The target was pyrimidine/purine nucleoside phosphorylase from Pantoea.

Target sequence: MSDTLTFDRTYIFFDGRVVLRDFYQDDIKLTMGYMAKGEFKWLADKTERFTIVSGLANFIFDGKIIPAEPGSIITVPEGKTFTVHVSEPIDYRCYYG

Starting antibody Fv, numbered sequentially along each chain: VH: QVQLQQWGAGLLKPSETLSLTCAVYGVSISDRWWYWIRQPPGKGLEWIGEIMHGQGAHYNPSLKSRVTISVDTSKNQFSLKLSSVTAADTAVYYCARLPGPYTPIPSHALDIWGQGTMVTVSS VL: DIQMTQSPSSLSASVGDRVTITCRASQSVDIFLNWYQQKPGKAPKLLIYATSNLQSGVPSRFSGSGSGTDFTLTISSLQPEDFATYYCQQYFYDPPTFGQGTKLEIK

Predicted starting complex, target first:
Amino acid sequence: MSDTLTFDRTYIFFDGRVVLRDFYQDDIKLTMGYMAKGEFKWLADKTERFTIVSGLANFIFDGKIIPAEPGSIITVPEGKTFTVHVSEPIDYRCYYG
Amino acid sequence: QVQLQQWGAGLLKPSETLSLTCAVYGVSISDRWWYWIRQPPGKGLEWIGEIMHGQGAHYNPSLKSRVTISVDTSKNQFSLKLSSVTAADTAVYYCARLPGPYTPIPSHALDIWGQGTMVTVSS
Amino acid sequence: DIQMTQSPSSLSASVGDRVTITCRASQSVDIFLNWYQQKPGKAPKLLIYATSNLQSGVPSRFSGSGSGTDFTLTISSLQPEDFATYYCQQYFYDPPTFGQGTKLEIK
Repeated sequence: MSDTLTFDRTYIFFDGRVVLRDFYQDDIKLTMGYMAKGEFKWLADKTERFTIVSGLANFIFDGKIIPAEPGSIITVPEGKTFTVHVSEPIDYRCYYG
Repeated sequence: QVQLQQWGAGLLKPSETLSLTCAVYGVSISDRWWYWIRQPPGKGLEWIGEIMHGQGAHYNPSLKSRVTISVDTSKNQFSLKLSSVTAADTAVYYCARLPGPYTPIPSHALDIWGQGTMVTVSS
Repeated sequence: DIQMTQSPSSLSASVGDRVTITCRASQSVDIFLNWYQQKPGKAPKLLIYATSNLQSGVPSRFSGSGSGTDFTLTISSLQPEDFATYYCQQYFYDPPTFGQGTKLEIK
């Protein structure tokens, strides 16, 4: 397993309020993401596993409200839409599949 | 100032494909969720699905096998296709907008709607 | 799917009356409930979002309350233009679902 992350792409959404940077380590995709204070609706095209590095938010989907703080791990199943309600801007890592 | 205007064929035969288009005026179609909702005559509202450019579409499981929602960013339009229609698909079809994700309270409230298109499937 | 049941299915009331329409969810939907008004031949219009937040441009005689499974839309003093069908809609569970509607007729 390589120690190096290969940068793939930056996505900027919602007038700069969300910035996602995608990387690969070997064949494993990693997103390093930022979401400003606010609320953002997403679709989990694949299962998404969030690790929160800093900030505060709630993840809301399919009858669940999951509080997120530094060190939290949140899993959103494939095919679900979810809302991230950010009270303090979050820095996070997201793995897929 | 944001307006949605929709069109498409309103009379179909069984087994045909329903095809509707919704044009978005006053705002970019990107970075927003766009909805299709229908209302059979004399009945309540049924969610068909939603789409955001760059994220994909999410459909009502009851319709998933027959429905496709698409975005054309160059025309600032989105569309609905519903295949293999029957009389049960007779309804007024609406396009609608989820307002921006910047509200302080999470809301899936649809603030702006198209004028509606009556689609009748002959028996 | 979460069933949303509105009561009553229809009612008649006079101008100036206080009107209350209820919406019951088959499971808790927390505060994630919207109310829409629909007049004949027109698209639905958003009245209230997230249980109690009044949409811009909606008259202050409309209010919403509740949480969990039981929700209420109140019109404090009914006006002639309030003749319509009212729908609640939950968005906590997938898929989002609407109540069957309450038809309000003005005497």

All structures and effects described here came from computation, and none was measured in an experiment.

The heavy-chain mutation H:p.Gln55Val left predicted binding unchanged. In CDR-H2, H:Gln55 had rested against target Trp42 and hydrogen-bonded to the backbone of Leu43 (target residues carry no prefix). Valine lost that bond but lay against both residues, perhaps a fair exchange. The starting design remained the current lead.

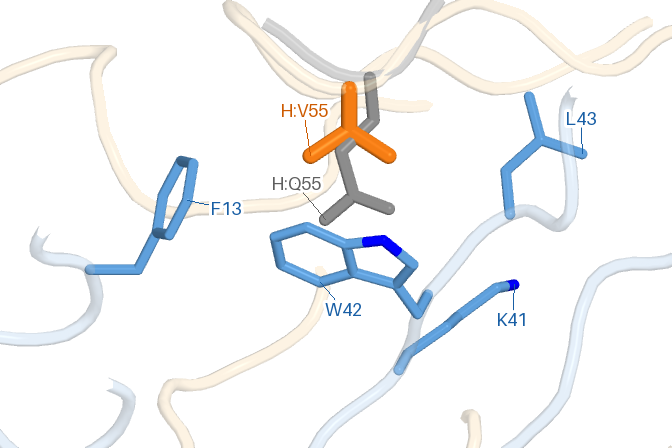
H:p.Gln55Val beside target Phe13, Lys41, Trp42 and Leu43, with the old side chain gray, the new one orange and the target blue. Only one of the repeated predictions is pictured each time, with dashes for its possible hydrogen bonds; only those that persist from model to model count as bonds in the text.

Together, the light-chain mutations L:p.Phe92Glu and L:p.Asp94His were predicted to be severely damaging and were dropped. In CDR-L3, L:Phe92 had covered Ile60, Gly63, Lys64 and Ile65, while the backbone of L:Asp94 bonded to Asp62. The mutant could not be placed reliably on the target. A charge facing two isoleucines was a plausible cause, although the histidine may have contributed.

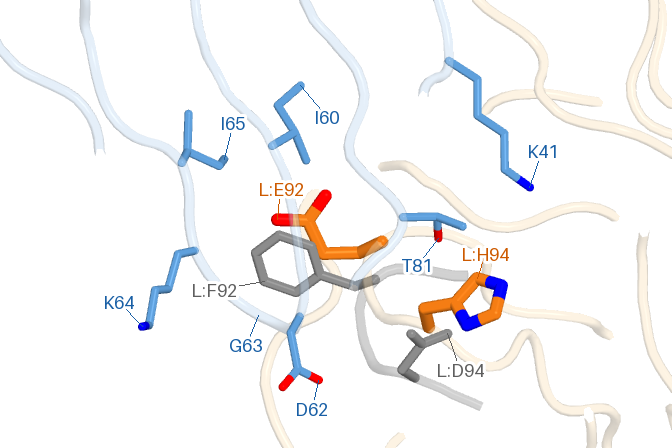
L:p.Phe92Glu and L:p.Asp94His laid onto the earlier pose, near target Ile60, Asp62, Gly63 and Ile65.

With H:p.Gly54Arg, predicted binding improved. The CDR-H2 glycine had made no lasting contact, whereas arginine reached the backbone of Ile12 with a hydrogen bond and lay against Phe13. Its long side chain, polar at the tip, apparently gained more than CDR-H3 lost at Glu39, Ile60 and His85. This mutant became the current lead.

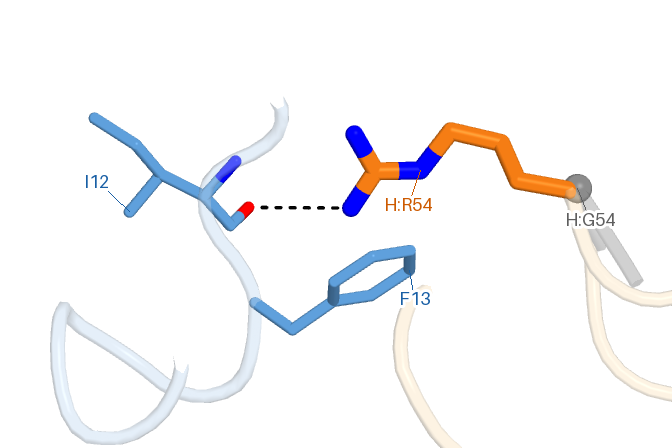
H:p.Gly54Arg with target Ile12 and Phe13.

Combining H:p.Gln55Ile with H:p.His58Trp, both in CDR-H2, gave a poorer predicted binder that was set aside. Isoleucine behaved like the earlier valine, touching Trp42 and Leu43 without glutamine's hydrogen bond. Tryptophan kept histidine's contact with Thr81 and added a bond to the Gly79 backbone. Elsewhere, L:Asp94 came close to the similarly charged Asp62. Repulsion may have mattered, but neither mutation could be blamed individually.

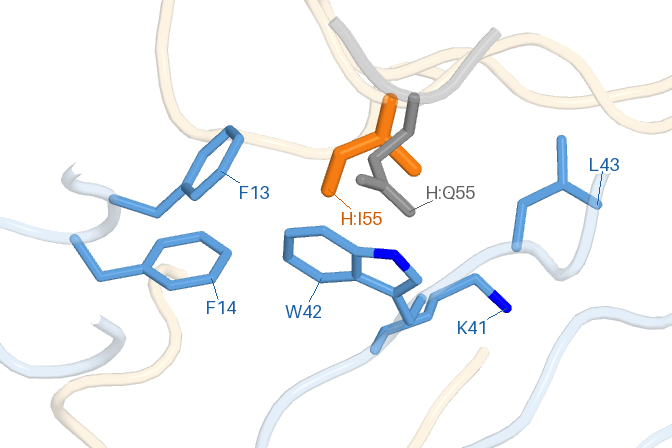
H:p.Gln55Ile near target Trp42 and Leu43.

Predicted binding fell sharply with H:p.His108Gln plus L:p.Phe92Asp, and neither was kept. H:His108, in CDR-H3, had hydrogen-bonded to Thr83, but the mutant had no dependable docking position from which to read new contacts. Both mutants with an acid at L:92 had now fared badly, suggesting a need for a hydrophobic group there, though each carried a second mutation.

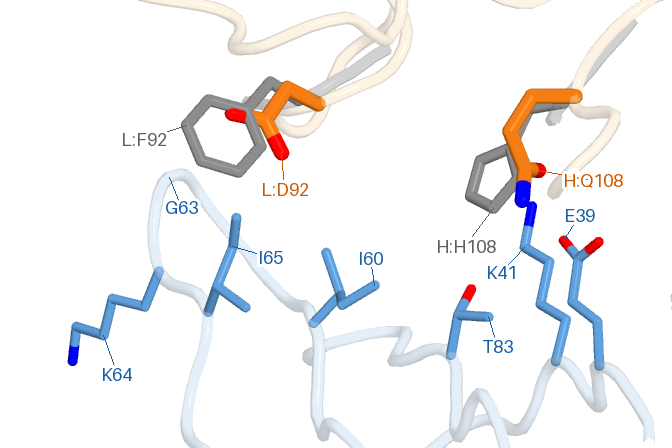
L:p.Phe92Asp and H:p.His108Gln laid onto the earlier pose, near target Ile60, Ile65 and Thr83.

H:p.Gly56Arg reduced predicted binding, so glycine stayed. This CDR-H2 residue had only grazed Leu43. Arginine formed a salt bridge with Asp45, but H:Gln55 lost its contact with Trp42. The new charge pair may not have paid for disturbing the loop.

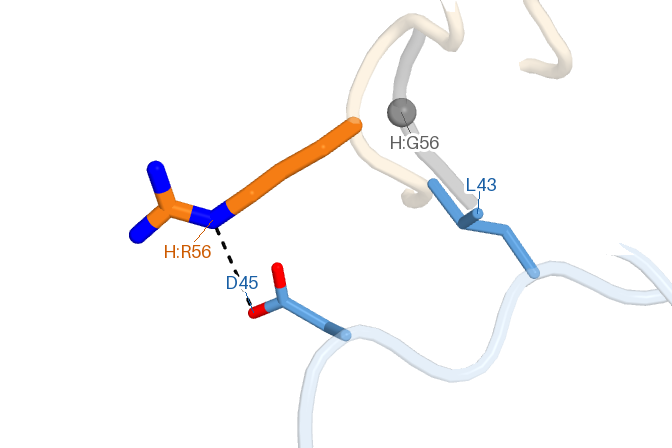
H:p.Gly56Arg with target Leu43 and Asp45.

H:p.Ser107Gly was predicted to be tolerated, leaving the current lead in place. The backbone of this CDR-H3 serine had bonded to Glu39, which glycine merely brushed, and H:Pro106 came away from His85. Neither contact seemed essential.

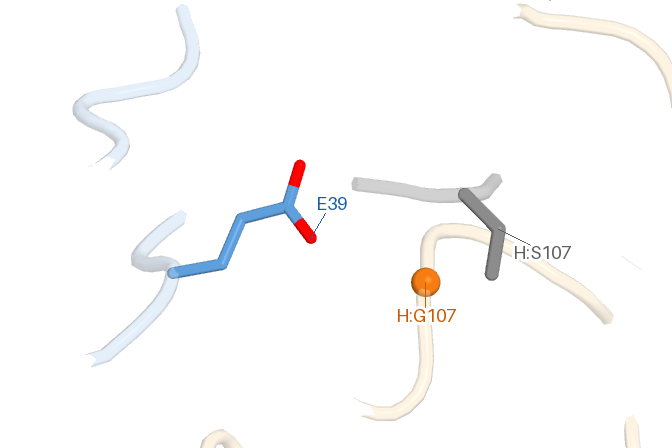
H:p.Ser107Gly beside target Glu39.

The mutant carrying H:p.Pro101Phe and L:p.Tyr93Gln was a poorer predicted binder and went no further. In CDR-H3, proline had nestled against Phe14 and Phe40 with its backbone bonded to Arg17, while phenylalanine made no stable contact. In CDR-L3, glutamine scarcely reached Asp62 and Gly63, where tyrosine had rested. L:Phe92 also lost Ile60. Either loop could have been responsible.

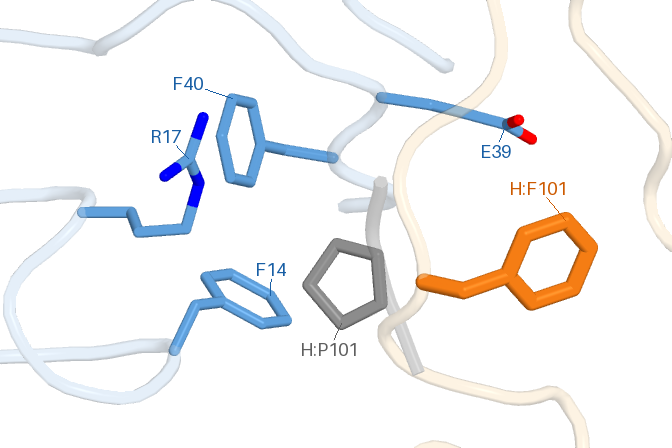
H:p.Pro101Phe near target Phe14, Arg17, Glu39 and Phe40.

Predicted binding was unchanged by H:p.Tyr102Gln, which was not adopted. In the current lead this CDR-H3 tyrosine only skimmed Arg17, so there was probably little to lose. Glutamine found no partner, although nearby H:Pro104 and H:Pro106 regained His85 and Ile60, respectively.

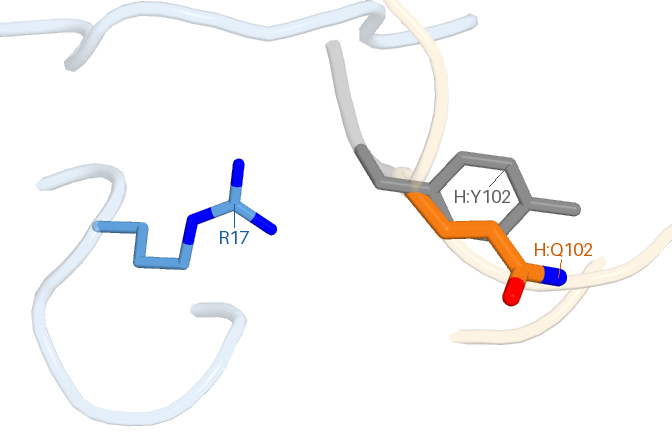
H:p.Tyr102Gln beside target Arg17.

H:p.Pro106Leu, also in CDR-H3, was predicted to be neutral, and proline was retained. It had touched Glu39 and His85. Leucine kept only Glu39, forming a backbone hydrogen bond to it as H:Ser107 lost its own. The loop seemed able to swap such contacts at little cost.

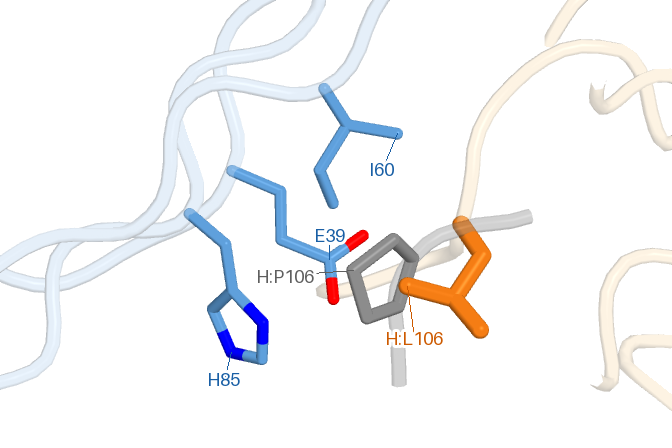
H:p.Pro106Leu with target Glu39, Ile60 and His85.

H:p.Met52Val greatly reduced predicted binding and was discarded. The CDR-H2 methionine had lain against Phe13 and Phe14. Valine held neither, and H:Asp31 lost its bond to the Phe14 backbone. Though also hydrophobic, the short, branched side chain probably lacked the reach for these aromatic rings.

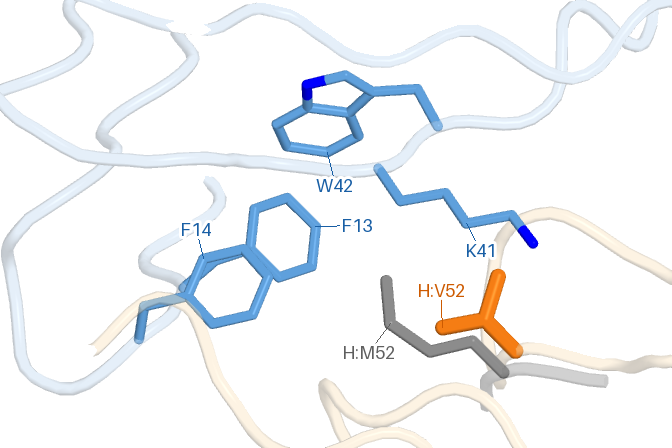
H:p.Met52Val near target Phe13, Phe14, Lys41 and Trp42.

L:p.Phe32Ile was predicted to be tolerated, without displacing the current lead. The CDR-L1 phenylalanine had contacted Ile60 and Ile65, whereas isoleucine only just reached Ile60. A new hydrogen bond from L:Tyr91 to Lys41 may have offset the loss.

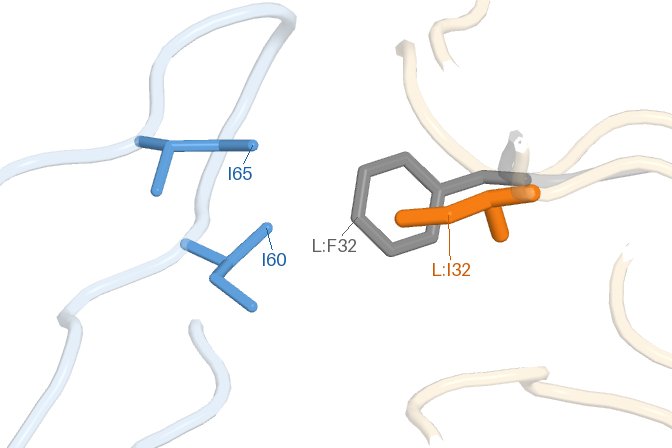
L:p.Phe32Ile with target Ile60 and Ile65.

The CDR-H3 pair H:p.Leu98Asp and H:p.His108Glu was predicted to be advantageous. Leucine had been marginally in contact with Lys41, and aspartate made no persistent contact. At H:108, histidine's bond to Thr83 gave way to glutamate lying along Lys41 and forming a salt bridge with it. H:Ser107 also settled against Lys41 and H:Gln55 bonded to its backbone, while H:Asp31 and H:Pro106 lost contacts. More negative charge around this lysine was a likely benefit, though the mutations were not tested separately. Both were carried into the new current lead.

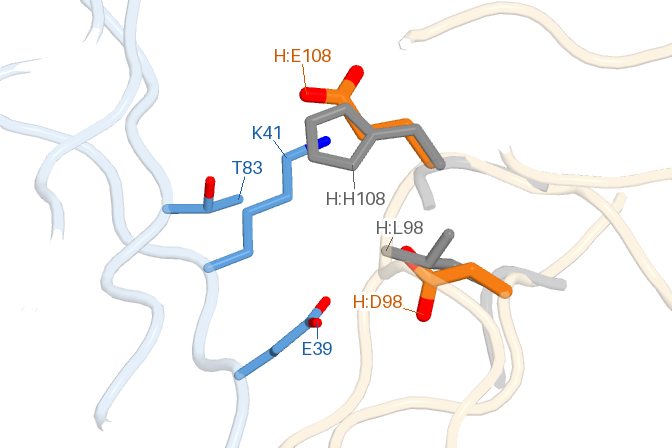
H:p.His108Glu and H:p.Leu98Asp near target Glu39, Lys41 and Thr83.

H:p.Trp33Phe produced a poorer predicted binder, so the CDR-H1 tryptophan stayed. Phenylalanine preserved the contacts with Lys41, Trp42 and Leu43 and added Thr81. Lacking the indole NH, however, it could not repeat tryptophan's hydrogen bond to the Lys41 backbone, and H:Gln55 lost its bond there too. New bonds to Thr81 from H:Glu50 and H:His58 apparently did not compensate.

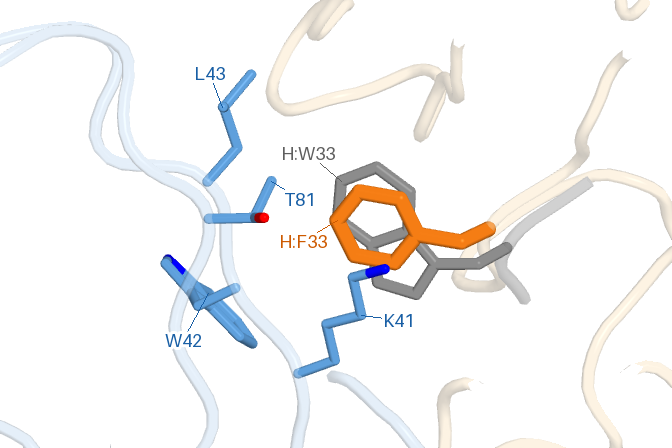
H:p.Trp33Phe with target Lys41, Trp42, Leu43 and Thr81.

Predicted binding was reduced by H:p.Pro101Gly with H:p.Ser107Gly, and both were left behind. Glycine at H:101 kept the backbone bond to Arg17 but lost Phe14 and Phe40. Glycine at H:107 lost Lys41, and H:Met52 slipped off Phe13. Since H:p.Ser107Gly alone had been tolerated in an earlier lead, the missing proline ring, with its rigidity and nonpolar surface, was the likelier cause.

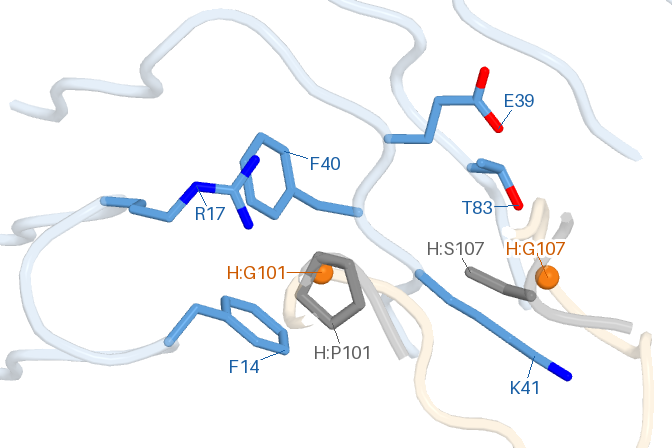
H:p.Pro101Gly and H:p.Ser107Gly near target Phe14, Arg17, Phe40 and Lys41.

H:p.Thr103Ser with H:p.Ser107Gly left predicted binding about the same, and the current lead stood. Neither threonine nor serine at H:103, in CDR-H3, engaged the target consistently. Glycine at H:107 again gave up Lys41 and only grazed Glu39. This strengthened the inference that the previous mutant had suffered from losing H:Pro101.

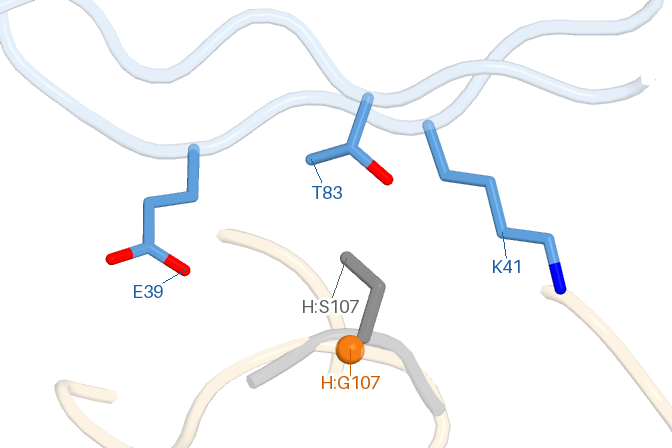
H:p.Ser107Gly near target Glu39, Lys41 and Thr83.

The best design overall carried H:p.Gly54Arg, H:p.Leu98Asp and H:p.His108Glu. It was a far better predicted binder than the start, with a confidently modelled interface.

Final sequence: VH: QVQLQQWGAGLLKPSETLSLTCAVYGVSISDRWWYWIRQPPGKGLEWIGEIMHRQGAHYNPSLKSRVTISVDTSKNQFSLKLSSVTAADTAVYYCARDPGPYTPIPSEALDIWGQGTMVTVSS VL: DIQMTQSPSSLSASVGDRVTITCRASQSVDIFLNWYQQKPGKAPKLLIYATSNLQSGVPSRFSGSGSGTDFTLTISSLQPEDFATYYCQQYFYDPPTFGQGTKLEIK

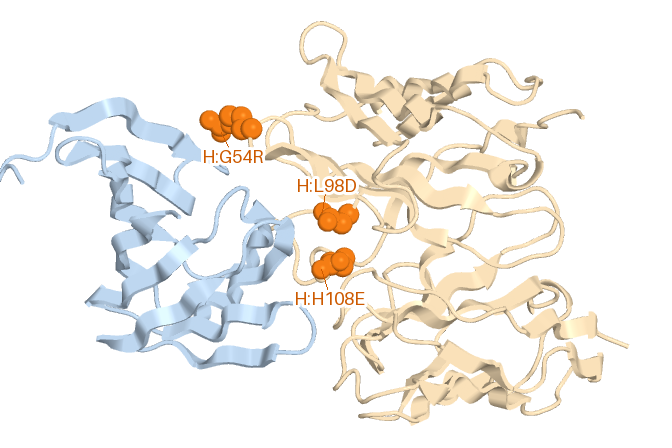
The final complex, with the target pale blue, the binder pale orange and side chains that differ from the start as orange spheres.

Taken together, the predictions favored a binder that surrounded target Lys41 with acidic and hydrogen-bonding groups: H:Glu50, H:Glu108 and H:Tyr35, with H:Trp33 bonding to its backbone. The aromatic patch of Phe13, Phe14 and Phe40 suited a long hydrophobic side chain at H:52 and a compact proline at H:101, while arginine at H:54 extended the interface to Ile12. Ile60 and Ile65 appeared to need a hydrophobic partner such as L:Phe92, although the evidence for that position came only from paired mutations.

There was latitude at H:55, H:102, H:103, H:106, H:107 and L:32. The predictions argued against shortening H:Met52, removing the hydrogen-bond donor of H:Trp33, putting arginine in place of H:Gly56 and, less directly, replacing H:Pro101 or placing an acid at L:92.